Student: The binder covers a patch of loops, strand residues and a short helical stretch on a lipocalin-like domain-containing protein from Pseudomonadota.

The target is: MVSSPWVGRWQGPEGTYLEITGGPGTYSVTVQNLDGPRSFNAKAGTDTLVFERDGVLETIHAGSGPETGMKWLADKRDCLIVKTGEGYCRD

The starting minibinder, 94 residues long, is: SVKLEKVRVIVDGQIVDIPVDEFPKYGKGSLPSDKDITVDGKTYTVILMKRKIKKQTVIRAYNENRNLVGEKTVKDADMTSPVQTVEVDESLAQ

Here is the predicted structure of the unmutated complex.
């Protein structure tokens, strides 16, 4: 179940974040990167959220800090991962 | 203006040069890219960032305690050297 527990803000390095609002089934995902926030419509899958960014279907899944491949998240346990090198954590 | 080719980090007068191609996410998406260096047994994390909308390059250096110990921000239009230098100053750590 990915909907309700994922809602809220997840922190990345250097002020980046992922913010999830809405649900159930259809969510808004806001990705704050170095160029500021961008929002996407996302749909829930099995244990995932899927959105399209710049022509690419991005799939968000839960994982640990080490699974992000990001040094500064490696000590975190509760993370959402878009891909290796792009992760956002709470703990 | 010129393209960035190298980040120069100065630690106690010692120079470490990092080619930008050693920052795996630089120029790919809008995500910070990091590289570790070691000087005299101490590791620093150097983070290279391109802010495409603000047209800025930002370089930050962090010590082993994750404290900021160096920073350089330059507007891309004002970049006249392909080497941008950040000097580590441990007194910046709070």
């Amino acid at each position: 179940m990915v909907s309700s527990p994922w809602v809220g803000r997840w922190q990345g390095p250097e002020g980046t974040y992922l913010e999830i609002t809405g649900g159930p089934g259809t969510y808004s995902v806001t990705v704050q990167n170095l160029d500021g926030p961008r929002s996407f419509n996302a749909k829930a899958g099995t244990d995932t959220l899927v959105f399209e960014r710049d022509g690419v279907l991005e799939t968000i899944h839960a994982g640990s800090g080490p699974e992000t491949g990001m040094k500064w998240l490696a000590d975190k346990r509760d993370c959402l991962i878009v891909k290796t090198g792009e992760g956002y954590c709470r703990d | 203006s010129v393209k960035l080719e190298k980040v120069r980090v100065i630690v106690d007068g010692q120079i470490v040069d990092i080619p930008v191609d050693e920052f795996p996410k630089y120029g790919k998406g809008s995500l910070p890219s990091d590289k570790d260096i070691t000087v005299d047994g101490k590791t620093y994390t150097v983070i290279l960032m391109k802010r495409k909308i603000k047209k800025q390059t930002v370089i930050r250096a962090y010590n082993e305690n994750r404290n900021l110990v160096g920073e350089k921000t330059v507007k891309d239009a004002d970049m006249t050297s392909p080497v941008q230098t950040v000097e580590v100053d441990e007194s910046l750590a709070q």

Tutor: Every structure and binding outcome here is computed, not measured. The target offers acidic E14 and D35, hydrophobic L34, and helical K71 and W72. Each variant edits the incumbent, the best binder so far.

Student: Take L31->G/D34->R. Binder loop residue L31 rests against target E86, and strand residue D34 grazes target K71. Does binding improve?

Tutor: No, predicted binding declines sharply, and no reliable pose emerges. Glycine may sacrifice packing and arginine may repel target K71, but their effects cannot be separated.

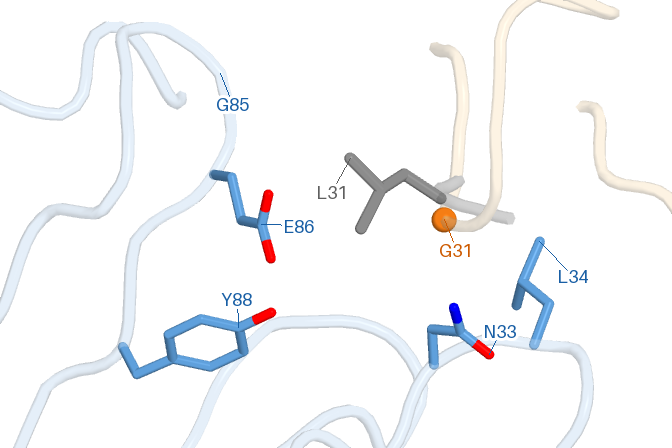
L31->G overlaid on the earlier pose, with the old side chain gray, the new residue orange and target N33, L34, G85, E86 and Y88 blue. Dashes in these pictures mark polar contacts in a single prediction; only those that persist from model to model count as bonds in the text.

Student: Binder strand residue Y62 hydrogen-bonds to target E14 and lies against E14 and W72. Does Y62->N gain or lose affinity?

Tutor: It loses much of its predicted affinity, leaving the binder's placement uncertain. Asparagine is probably too short to bridge both target residues.

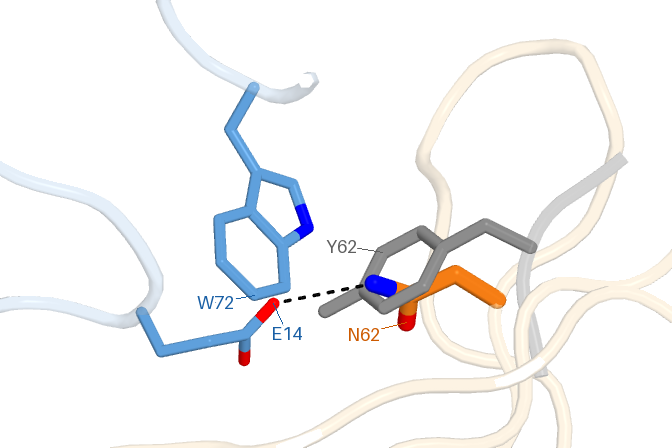
Y62->N with target E14 and W72.

Student: What should I expect from I53->K/N63->D? In the binder's loops, I53 touches target D35 and hydrogen-bonds to it through the backbone, while N63 makes no lasting contact.

Tutor: Expect stronger binding, probably, so both edits enter the incumbent. K53 keeps the same contacts and D63 still has no steady partner. Lysine may suit the negative charge of target D35, though neither edit is tested alone.

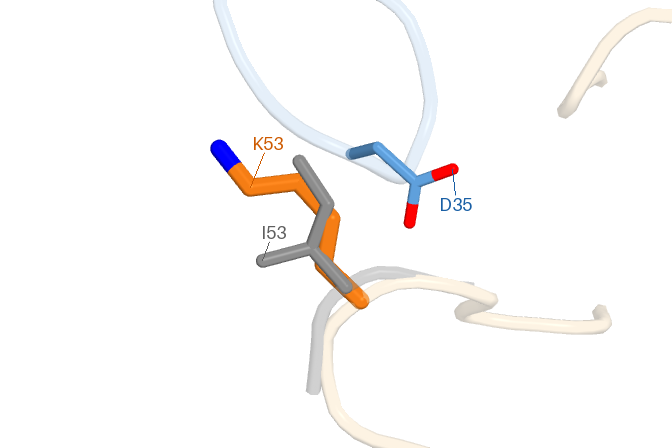
I53->K with target D35.

Student: Binder D34 skims target K71, and loop residue R66 lies against target W72, hydrogen-bonding to its backbone. Does D34->E/R66->L hurt binding?

Tutor: Yes, it badly hurts predicted binding, with no dependable pose. Leucine's side chain cannot donate that hydrogen bond, a plausible cause, although the longer acid at 34 may contribute.

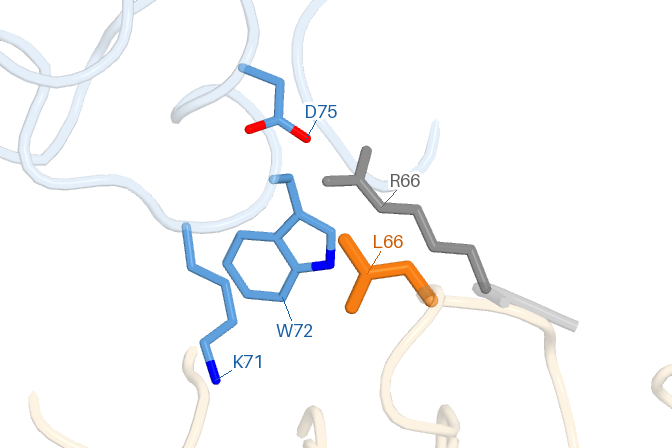
R66->L with target K71, W72 and D75.

Student: Would M49->F/R66->E hold the target more firmly? Binder strand residue M49 nestles against target E14 and L34, while R66 engages target W72.

Tutor: No, far less firmly in the prediction, which settles on no clear arrangement. Glutamate could be repelled by nearby target D75, and rigid phenylalanine may not fit where flexible methionine does.

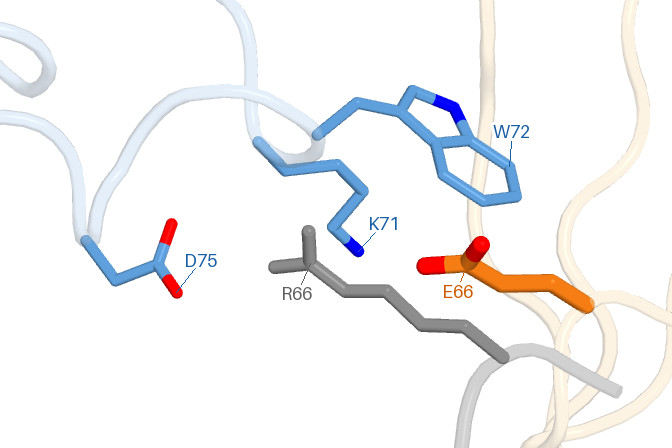
R66->E with target K71, W72 and D75.

Student: Binder strand residue R60 forms a salt bridge with target E14. Is R60->Y an upgrade?

Tutor: No, it is a large predicted downgrade, without a trustworthy pose. Tyrosine has no positive charge, so this lone edit suggests that the charge pairing matters.

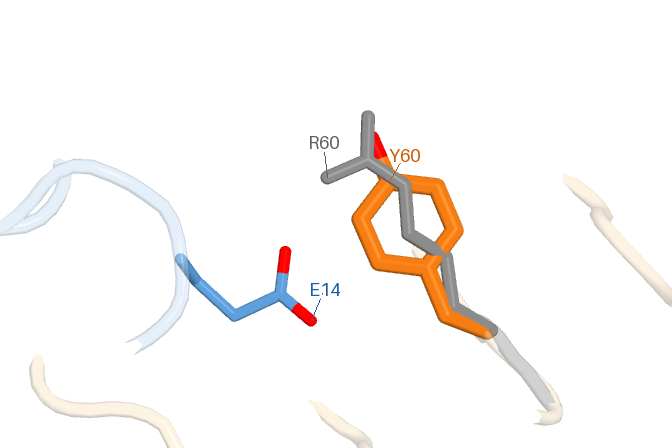
R60->Y overlaid on the earlier pose, with target E14.

Student: Does L31->I/D34->N improve binding? Binder L31 leans on target E86, and D34 only brushes target K71.

Tutor: No, computed binding declines steeply. I31 touches target G85 and E86, and N34 still brushes K71. Binder K25 loses its hold on target G85, and binder R66 loses its hydrogen bond to target W72. Isoleucine's branching may shift the loop, or the missing charge at 34 may matter.

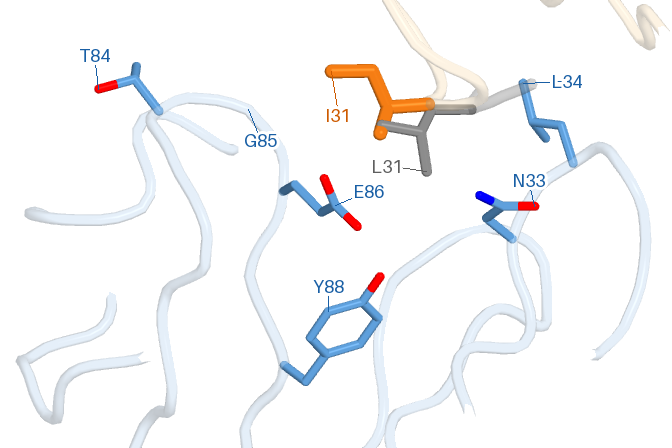
L31->I with target N33, L34, T84, G85, E86 and Y88.

Student: Binder loop residue S30 touches target N33, hydrogen-bonds to target D35 and shares a backbone hydrogen bond with target L34. Does S30->G gain or lose affinity?

Tutor: It gains predicted affinity and joins the incumbent. Of those contacts only the backbone bond survives, so they do not explain the gain. Perhaps glycine lets the loop adopt a more comfortable backbone conformation.

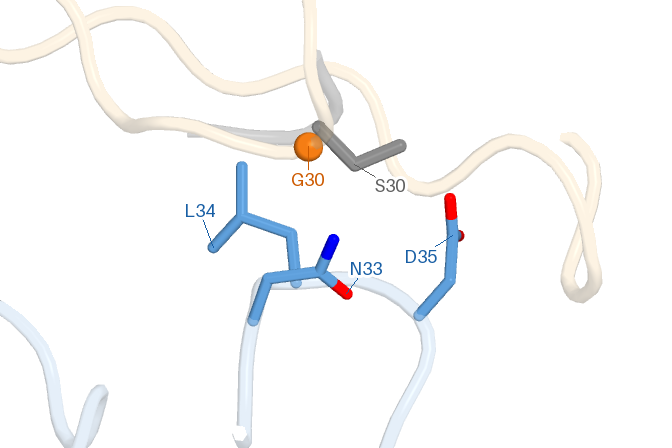
S30->G with target N33, L34 and D35.

Student: What would you expect from P32->R/R66->E? Binder loop residue P32 sits against target E14 and L34, and R66 bonds to the backbone of target W72.

Tutor: Expect much weaker binding, likely, as no convincing complex appears. Losing proline may loosen the loop, but R66->E also features in an earlier steep loss, so the cause is ambiguous.

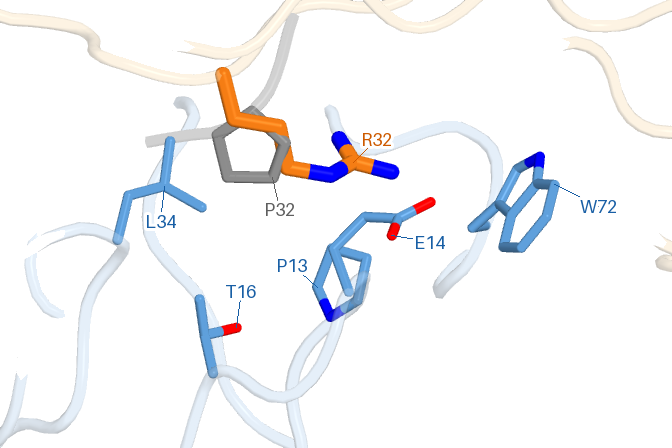
P32->R overlaid on the earlier pose, with target P13, E14, T16, L34 and W72.

Student: Does L31->F/Y62->F hurt binding? Binder L31 meets target E86, while Y62 spans target E14 and W72.

Tutor: Yes, modelled binding suffers greatly, and the pose is unresolved. F62 lacks the hydroxyl that bonds to target E14, and F31 may be too bulky. Either could be responsible.

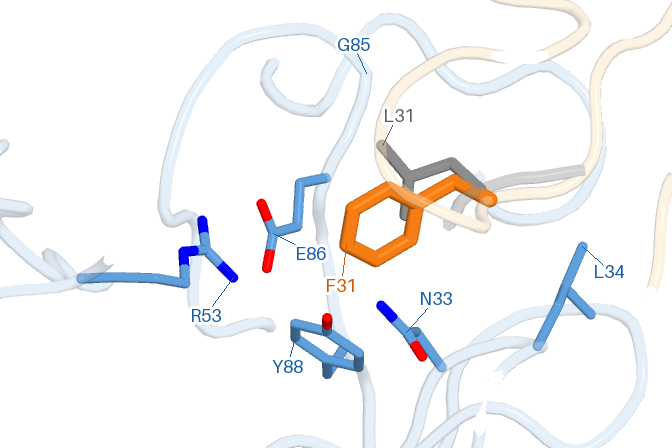
L31->F with target N33, L34, R53, G85, E86 and Y88.

Student: Binder strand residue K50 scarcely reaches target L34. Would K50->E give a firmer hold?

Tutor: No, the predicted hold is far weaker. E50 remains marginal. Binder Y26 gains contact with target G85 and binder R66 a salt bridge with target D75, while binder K25 and G29 lose hydrogen bonds to target G85 and N33, respectively. Reversing a positive charge near an acidic surface may be the cost.

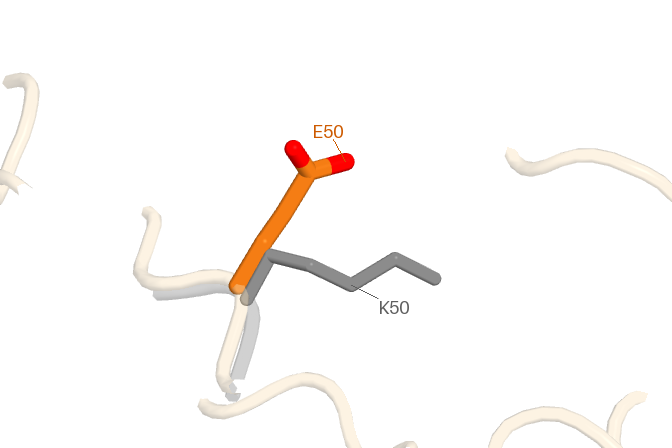
K50->E, with no target residue close enough to be drawn.

Student: Is L31->A/K52->I an upgrade? Binder L31 contacts target E86, and the backbone of loop residue K52 hydrogen-bonds to target D35.

Tutor: No, it is a severe computed downgrade, with no reliable placement. Alanine offers less packing, and isoleucine removes a positive charge near target D35, so both may contribute.

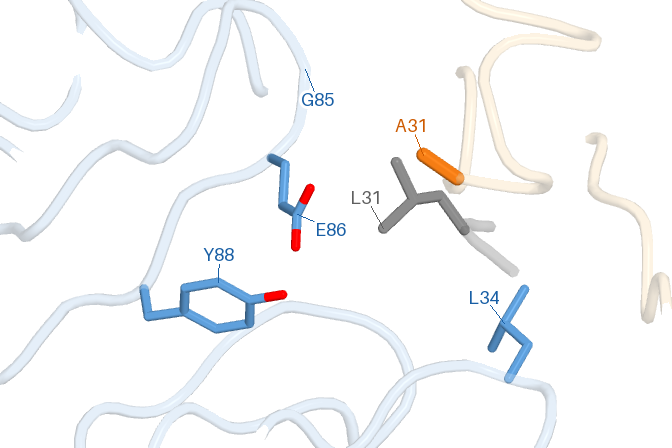
L31->A with target L34, G85, E86 and Y88.

Student: Does G29->H/K50->I improve binding? Binder loop residue G29 bonds through its backbone to target N33, and K50 grazes target L34.

Tutor: No, predicted binding declines. H29 loses that bond, and I50 stays peripheral. Binder Y26, P32 and R51 gain packing, while binder K25 lets go of target G85 and binder I47 of target W72. The lost backbone bond may matter, as may the lost positive charge at 50.

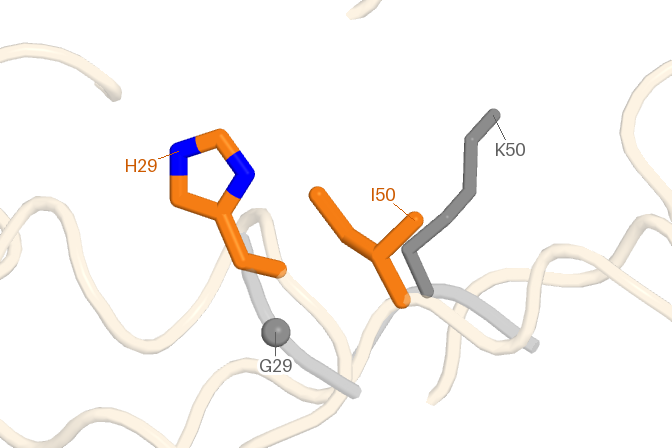
G29->H/K50->I, with no target residue close enough to be drawn.

Student: Binder M49 lies against target E14 and L34, and R51, on the same strand, skims target L34 and D35. Does M49->K/R51->W gain or lose affinity?

Tutor: It loses predicted affinity heavily. K49 keeps the packing and adds a salt bridge to target E14, and W51 settles against target L34. However, binder K52 and K53 lose their backbone bonds to target D35. The new contacts apparently fail to compensate for a rearranged loop.

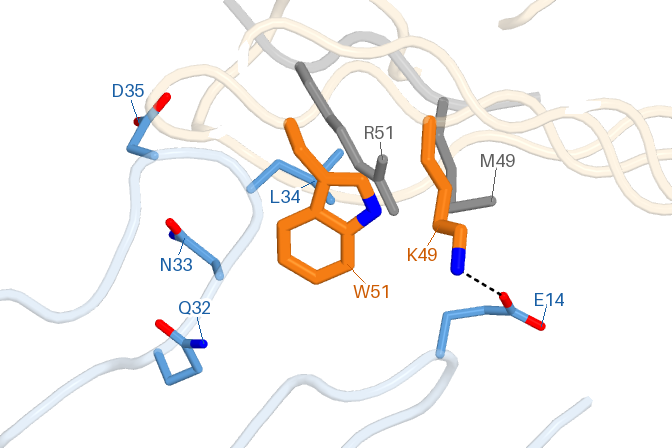
M49->K/R51->W with target E14, Q32, N33, L34 and D35.

Student: What should I expect from G30->S/K53->I, which restores two starting residues? Binder G30 bonds to the backbone of target L34, and K53 touches and bonds to target D35.

Tutor: Expect weaker binding, likely. S30 keeps its backbone bond, but I53 retains only packing, and binder G29 loses its bond to target N33. This fits the earlier gains without showing which reversal costs more.

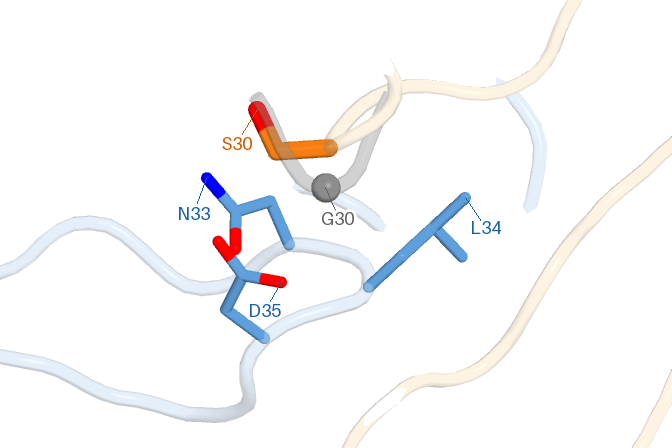
G30->S with target N33, L34 and D35.

Student: Binder G30 makes just that backbone bond to target L34. Does G30->H hurt?

Tutor: Yes, it hurts predicted binding severely. H30 keeps the bond, touches target N33 and D35, and hydrogen-bonds to D35, yet binder G29 loses its bond to target N33. As with serine, a side chain here may strain the loop.

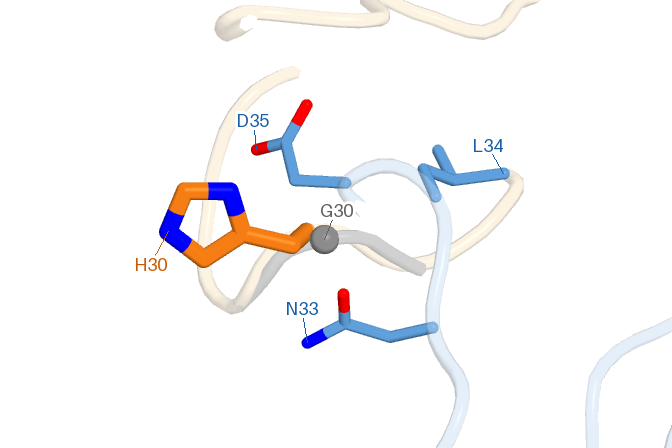
G30->H with target N33, L34 and D35.

Student: Would V2->P/K25->S hold on more firmly? In the binder's loops, V2 has no steady target contact, while K25 touches target G85 and hydrogen-bonds to its backbone.

Tutor: Yes, more firmly by prediction, and both edits are kept. S25 only brushes target T84 and G85. Binder P32 gains packing with target P13 and T16, and binder D34 with target M70, while binder D36 and T45 lose their salt bridge and hydrogen bond to target K71. The binder may seat differently, though neither edit can be credited alone.

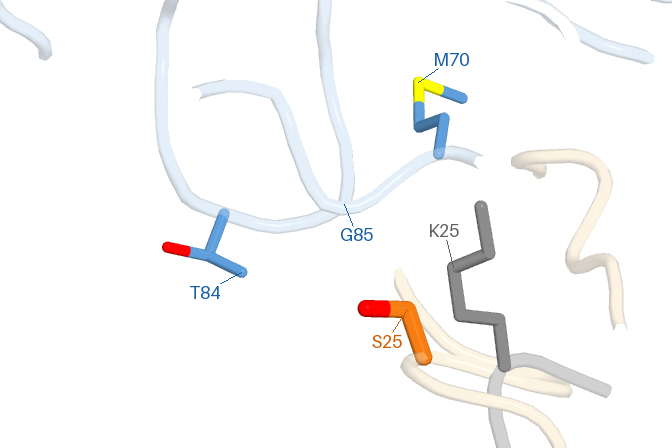
K25->S with target M70, T84 and G85.

Student: Which design is best overall?

Tutor: The incumbent carrying V2->P/K25->S/S30->G/I53->K/N63->D. It is predicted to bind far better than the start, with a confidently modelled interface.

Its sequence is: SPKLEKVRVIVDGQIVDIPVDEFPSYGKGGLPSDKDITVDGKTYTVILMKRKKKKQTVIRAYDENRNLVGEKTVKDADMTSPVQTVEVDESLAQ

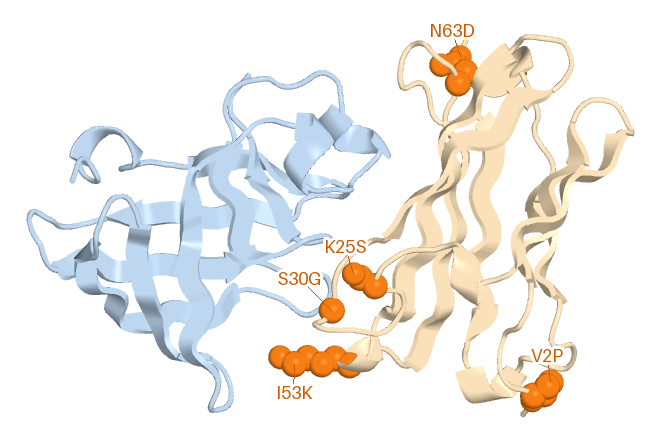
The final complex, with the target pale blue, the binder pale orange and side chains that differ from the start as orange spheres.

Student: What does this target want from a binder?

Tutor: The predictions favor surrounding target E14 with the binder's positive R60, hydrogen-bonding aromatic Y62 and hydrophobic I47 and M49. Binder I47, Y62 and R66 also cover target W72, with R66 pairing with target D75, and the binder's acidic D34 and D36 meet target K71.

Along target N33, L34 and D35, they favor backbone hydrogen bonds from binder glycines at 29 and 30 and lysines at 52 and 53. Binder L31 supplies packing against target E86, and binder P32 against target P13, E14, T16 and L34.

They disfavor bulk at binder position 30, an acid at 50, and losing the charge of R60 or the ring of Y62. Replacing binder L31, D34, M49 or R66 also looks risky, though that evidence comes from paired edits. Extra contacts bring no predicted gain in the variants that give up those backbone bonds.